# Tuning a minibinder against DNA polymerase III subunit delta

The target is DNA polymerase III subunit delta, or possibly one domain of it. Its binding site is a mostly helical patch of nonpolar side chains, bordered by polar and charged ones. All structures and outcomes here are computed predictions, so real binding may differ.

Target sequence: MSDVLNVLAGLRRPRLLIRAARLGMSDYSRDRTLPRLISAHASKRPEETVRYLLEAEAKAECGRRDGNAGYSPARHIEILIALMAEARLIPRGPTAV

Starting 63-residue binder: PSEAEKERTVAQQLEVLRFILRAAAKGHISDPRFVREMRDIYRAIKNGDEDAEVAFAKALNDD

Here is the predicted structure of the unmutated complex.
């Protein structure tokens, strides 16, 4: 099984943030969203993209939990949208089960 | 310091609520009852309703 999918499946985030992310998924555009979130890493394969998004999400979550003044819930929700959308593109075939 | 943190928390709550309401305005409504609840909470927090602030803060931190 892909290690990034295992990490993603184990994430625990407030239900309201996840619900907000689901609402935003229909607006997700890979070409518009990824450059804003992960800059130079944006054009990679979905599994590689998810690795960079998980790093960005981990930093945002630390900011949320620590009350960091630079924390943006809107940006955090966009990262979660991209994570869910990109994860759907990763094959879970024979290597997963 | 603590007062600044409380003001920042309310601002972050409003930011989440605005995100949800913008998505609803674009026609991404998959749950009309949820959207109405969020709109009512947004108005209550904007009007200084502390019970709404406490309830919404719990929703934002329930892992």
């Amino acid at each position: 099984m892909s290690d990034v999918l295992n990490v993603l499946a184990g994430l625990r985030r407030p239900r309201l943030l996840i619900r907000a992310a689901r609402l935003g998924m229909s607006d997700y555009s890979r070409d518009r969203t990824l450059p804003r979130l992960i800059s130079a890493h944006a054009s990679k394969r979905p599994e590689e993209t998810v690795r960079y998004l998980l790093e960005a999400e981990a930093k945002a979550e630390c900011g949320r939990r620590d009350g960091n003044a630079g924390y943006s819930p809107a940006r955090h929700i966009e990262i979660l949208i991209a994570l869910m959308a990109e994860a759907r593109l990763i094959p879970r075939g024979p290597t997963a089960v | 310091p603590s007062e600044a943190e409380k003001e920042r928390t309310v601002a972050q709550q409003l930011e989440v609520l605005r995100f949800i309401l913008r998505a609803a305005a674009k026609g991404h409504i998959s749950d009309p009852r949820f959207v109405r609840e969020m709109r009512d909470i947004y108005r209550a927090i904007k009007n200084g309703d502390e019970d709404a602030e406490v309830a919404f803060a719990k929703a934002l931190n329930d892992d």

The binder's three helices cover target Leu16, Ala20, Leu23, Pro73, Ile77 and Ile81, while its loops reach the polar rim.

## E15Q+L60V

Problem: What happens when E15Q+L60V removes a charge from helix 1 and shortens a side chain in helix 3?

Solution: The mutant ranks far worse, with no reliable pose. Binder Glu15 normally hydrogen-bonds to target Ser72, and binder Leu60 rests against target Leu16. Disturbing either could be responsible.

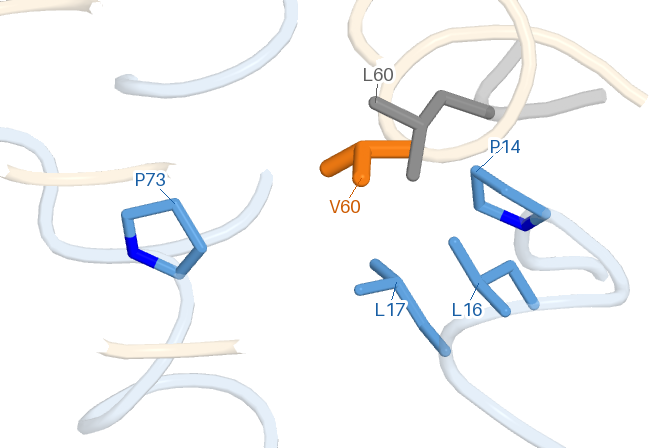
L60V near target Leu16 and Pro73, with the old side chain gray, the new one orange and target residues blue. Here and below, any dashes link polar atoms that lie close in one sampled model; the text follows the consensus of the predictions, so the two can differ.

## E15R+K26R

Problem: How does helix 1 fare with two new arginines, E15R+K26R?

Solution: The pair is predicted to stabilize the complex greatly and is carried forward. Binder Arg15 keeps contact with target Ala74, while the hydrogen bond to target Ser72 passes to binder Gln12. Binder Arg26 retains lysine's salt bridge to target Asp27 and adds packing there. Neither change can be credited alone.

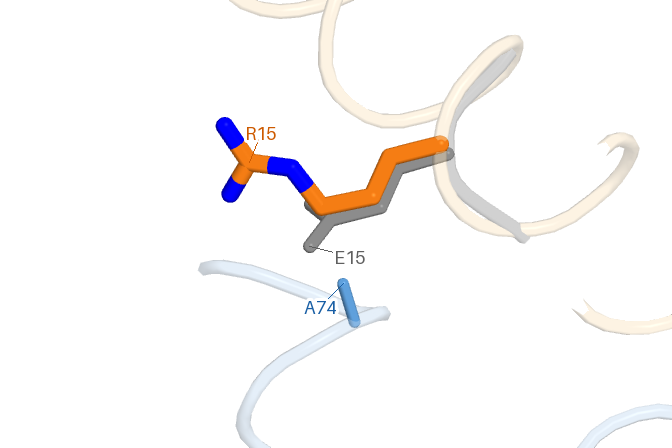
E15R beside target Ala74, with the old binder overlaid on the new pose.

## R15E+D63Q

Problem: What if R15E+D63Q restores the glutamate and neutralizes the binder's last side chain?

Solution: This ranks better and becomes the best design so far. Binder Glu15 hydrogen-bonds to target Ser72 and the Ala74 backbone, a natural role for a carboxylate near the start of a helix. Binder Gln63 gives up aspartate's salt bridge to target Arg64 but touches target Arg13 as well as Pro14.

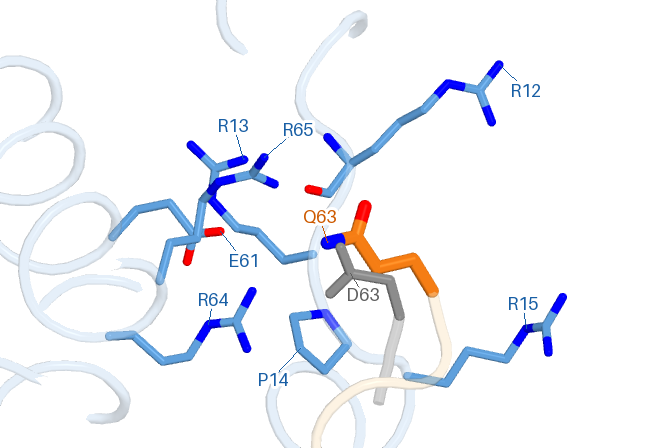
D63Q near target Arg13, Pro14 and Arg64.

## Q12I+H28W

Problem: What does Q12I+H28W do by making helix 1 and the following loop more hydrophobic?

Solution: It is expected to hurt badly, and the binder's placement becomes uncertain. Isoleucine cannot reproduce binder Gln12's hydrogen bond to the target Tyr71 backbone, and tryptophan may fit poorly where binder His28 bonds to target Asp27.

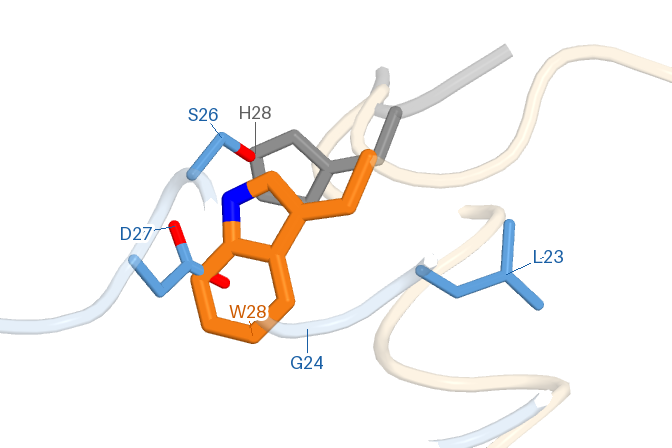
H28W near target Ser26 and Asp27, overlaid on the earlier pose.

## H28D+D62V

Problem: How does H28D+D62V fare, adding an acid to that loop and removing one from the tail?

Solution: The mutant is predicted to be very damaging and has no dependable pose. Target Asp27, the partner of binder His28, would probably repel an aspartate. Valine also cannot keep binder Asp62's salt bridge to target Arg15.

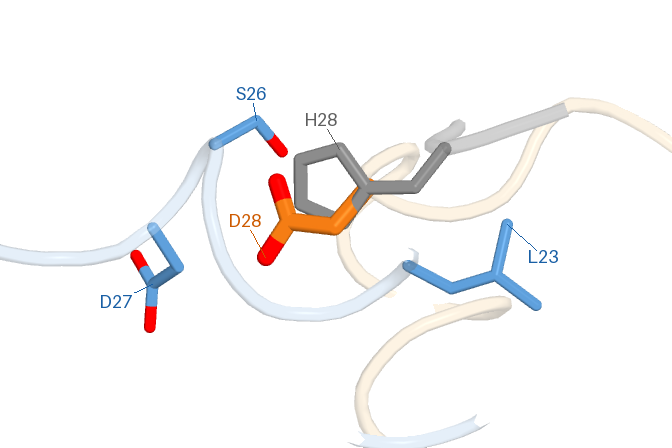
H28D beside target Leu23, Ser26 and Asp27.

## E15I+H28I

Problem: What comes of E15I+H28I, an isoleucine in both helix 1 and the loop?

Solution: It ranks much worse, leaving the pose unresolved. Binder Glu15 and His28 hydrogen-bond to target Ser72 and Asp27 respectively, so hydrocarbon replacements may leave those polar groups unsatisfied.

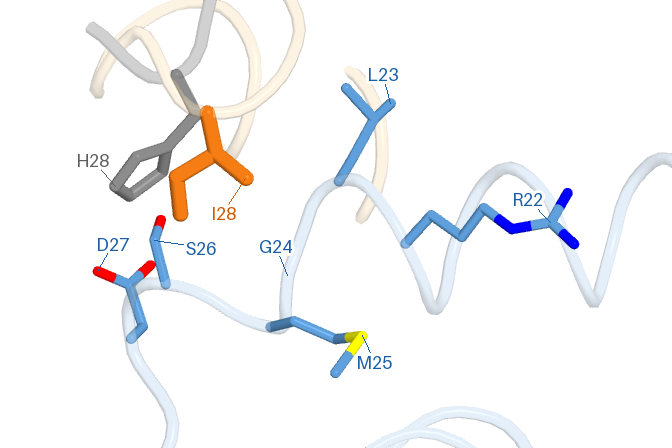
H28I near target Ser26 and Asp27, placed on the earlier pose.

## E15D+R26K

Problem: Does E15D+R26K matter, given that both helix 1 charges stay the same?

Solution: It is predicted to destabilize the complex strongly. Binder Lys26 still pairs with target Asp27. Binder Asp15 keeps the bond to the target Ala74 backbone but loses the Ser72 bond and the packing against Pro73 and Ala74, suggesting that reach matters alongside charge.

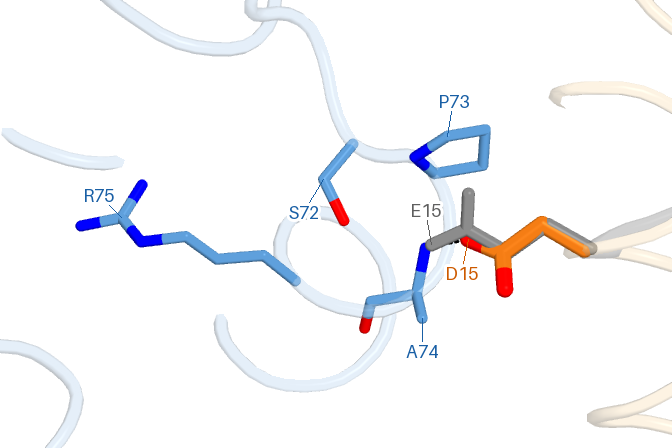
E15D beside target Ser72, Pro73 and Ala74.

## A23K+Q63D

Problem: What follows when A23K+Q63D adds charges to helix 1 and the tail?

Solution: The pair is expected to hurt considerably. Binder position 23 trades packing against target Leu23 for a salt bridge to target Asp27, while binder Arg26 loses its own. Binder Asp63 leaves target Arg13 and Pro14 to pair with Arg64, close to the like charge of target Glu61.

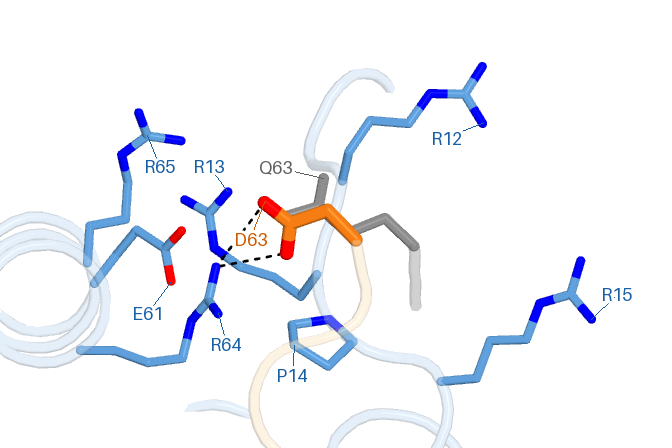
Q63D near target Pro14, Glu61 and Arg64.

## F19H+F34Y

Problem: How do more polar rings in helices 1 and 2, F19H+F34Y, perform?

Solution: They rank far worse, and the pose shifts. Binder Phe19 contacts target Ala20, Ile77 and Ile81, whereas histidine contacts Ala74 and Ile77. Binder Tyr34 hydrogen-bonds to target Arg19 but loses phenylalanine's packing there and on Leu16. Poorer nonpolar coverage is a likely cause.

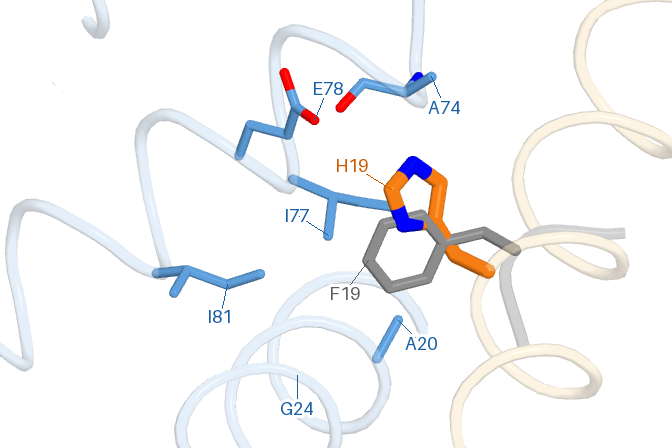
F19H among target Ala20, Ala74, Ile77 and Ile81.

## E15V+N61W

Problem: What is the effect of E15V+N61W, which puts hydrophobic residues in helices 1 and 3?

Solution: It is predicted to be highly damaging, and no trustworthy pose emerges. Valine cannot make binder Glu15's side-chain hydrogen bonds, and bulky tryptophan may disrupt the bond between binder Asn61 and target Arg64.

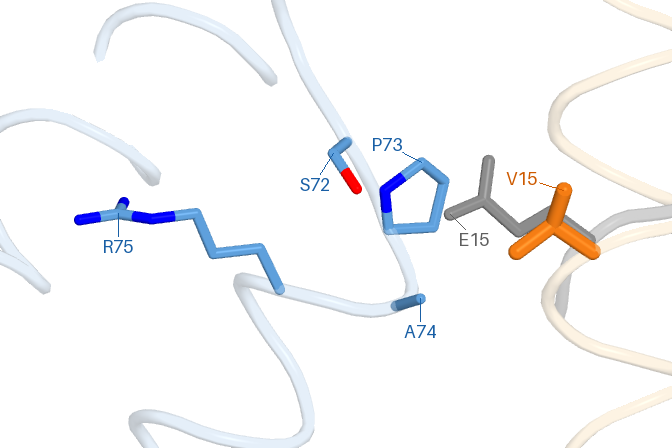
E15V near target Ser72, Pro73 and Ala74.

## E15N+Q63W

Problem: Where does E15N+Q63W lead, with an amide in helix 1 and a terminal tryptophan?

Solution: This mutant ranks much worse and cannot be placed with confidence. Binder Asn15 lacks glutamate's length and charge, while Trp63 may be too large for glutamine's spot against target Arg13 and Pro14.

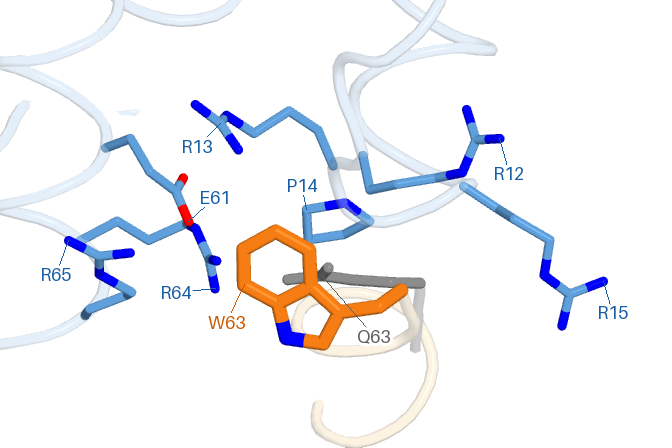
Q63W beside target Arg12, Arg13 and Pro14.

## R26T+D31A

Problem: What if R26T+D31A swaps charges in helix 1 and the loop for smaller neutral residues?

Solution: The changes are predicted to destabilize the complex severely, and the binder adopts a different pose. Neither new residue holds a target contact. Binder Asp31 only grazes target Arg19 beforehand, so losing binder Arg26's salt bridge to target Asp27 seems the likelier cause.

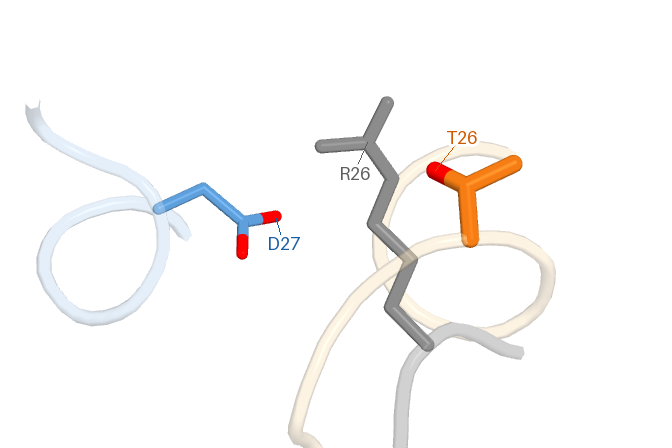
R26T beside target Asp27.

## H28K+I29V

Problem: How do the neighboring loop changes H28K+I29V affect the design?

Solution: They are expected to help, giving a new best design so far. Binder Lys28 replaces histidine's hydrogen bond to target Asp27 with a salt bridge and also bonds to target Ser26. Binder Val29 settles against target Leu23, whereas isoleucine has no consistent contact. Both charge pairing and packing may contribute.

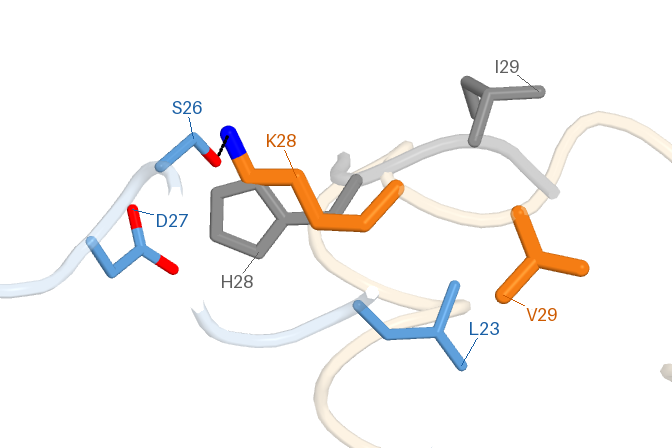
H28K+I29V with target Leu23, Ser26 and Asp27.

## F19V+I20V

Problem: What happens when F19V+I20V shrinks two hydrophobic side chains in helix 1?

Solution: The result ranks far worse. Binder Val19 touches target Ala74 and Ile77 but no longer reaches Ala20 or Ile81. Binder Val20 keeps target Ala20 but loses Leu16. Valines appear too small to fill this surface.

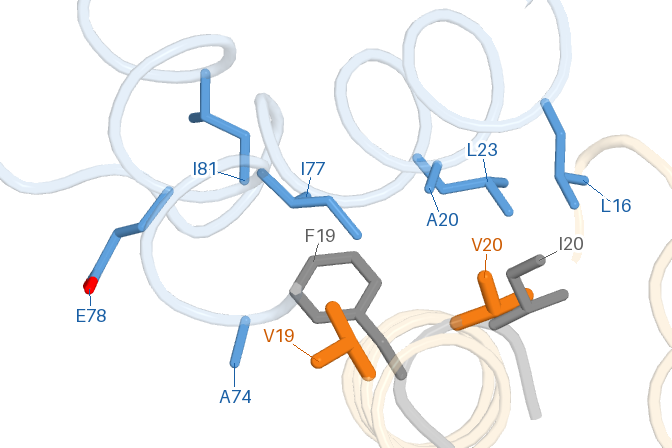
F19V+I20V among target Leu16, Ala20, Ile77 and Ile81.

## F19Q+A59S

Problem: What about F19Q+A59S, with polar residues in helices 1 and 3?

Solution: It is expected to hurt greatly, and its pose is uncertain. Binder Ala59 only brushes target Leu16, so the cost more plausibly comes from removing binder Phe19's ring from target Ala20, Ile77 and Ile81.

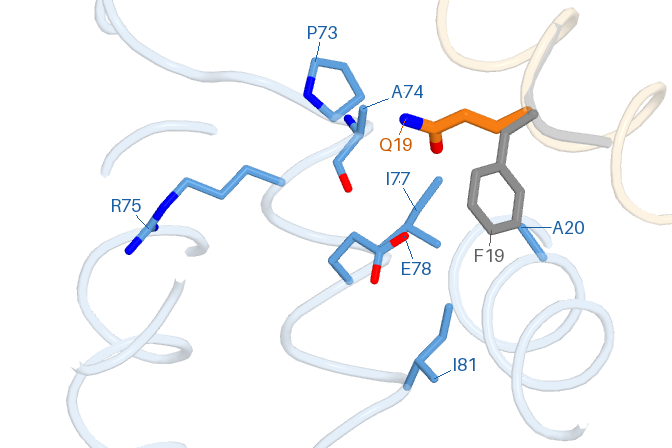
F19Q near target Ala20, Ile77 and Ile81, superimposed on the earlier pose.

## R8W+D62V

Problem: How does R8W+D62V fare, replacing charges in helix 1 and the tail with hydrophobic groups?

Solution: The pair is predicted to be very damaging, and the binder shifts. Binder position 8 moves from target Ala69 to Leu17, Arg64 and Tyr71. Binder position 62 exchanges its salt bridge and backbone bond with target Arg15 for a backbone bond to target Arg19, and binder Asn61 loses target Arg64. The new contacts apparently do not compensate.

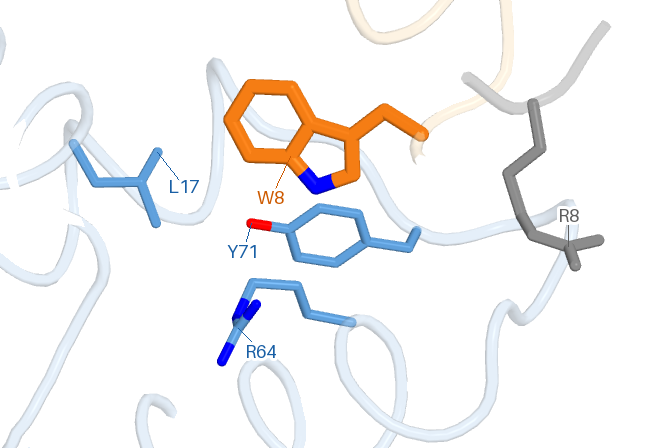
R8W with target Leu17, Arg64 and Tyr71, the old binder overlaid on the new pose.

## K28Y+A59I

Problem: What does K28Y+A59I do by adding bulk to the loop and helix 3?

Solution: It is predicted to be tolerated, ranking about the same, and is not carried forward. Binder Tyr28 lies against target Ser26 and Asp27, with a hydrogen bond replacing the Asp27 salt bridge. Binder Ile59 meets target Leu16 more fully than alanine does. Added packing may offset the lost charge.

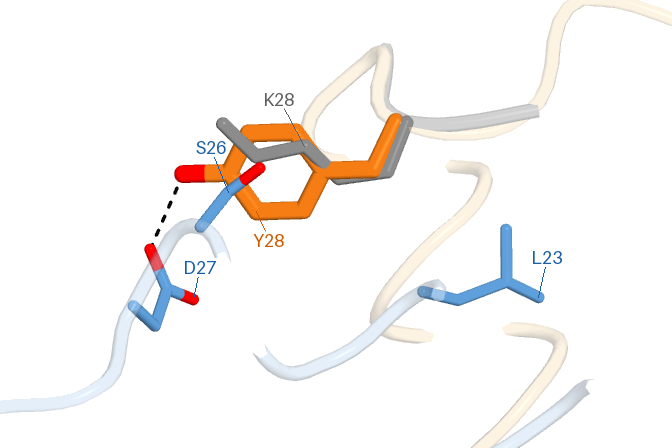
K28Y beside target Leu23, Ser26 and Asp27.

## What this target wants

The best design overall carries K26R+H28K+I29V+D63Q. It ranks far better than the start and has a confidently predicted interface.

Final sequence: PSEAEKERTVAQQLEVLRFILRAAARGKVSDPRFVREMRDIYRAIKNGDEDAEVAFAKALNDQ

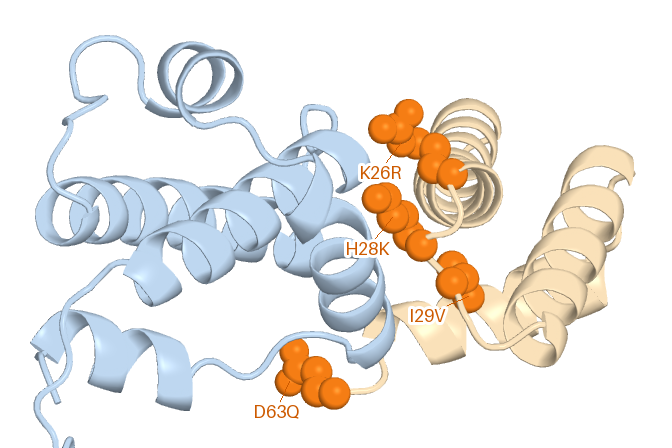
The final complex, with the target pale blue, the binder pale orange and side chains that differ from the start as orange spheres.

The predictions favor a well-filled nonpolar center. Binder Phe19 spans target Ala20, Ile77 and Ile81, binder Ile20, Phe34, Phe56 and Leu60 surround target Leu16, and the smaller binder Ala23 and Val29 cover target Leu23.

At the rim, they favor positive binder residues at 26 and 28 facing target Asp27, though Tyr28 is tolerated alongside Ile59. Binder position 15 appears to suit a long, charged side chain: glutamate bonds to target Ser72 and Ala74, and arginine also features in an improved mutant. Binder Gln12, Asn61 and Asp62 supply polar links to target Tyr71, Arg64 and Arg15 respectively, with a neutral Gln63 ending the chain.

Because the changes come in pairs, single-position lessons remain inferences. Still, the predictions argue against smaller or more polar residues in the binder's center, short or uncharged ones at 15, an acid at 28, and hydrophobic replacements at 12, 61 or 62.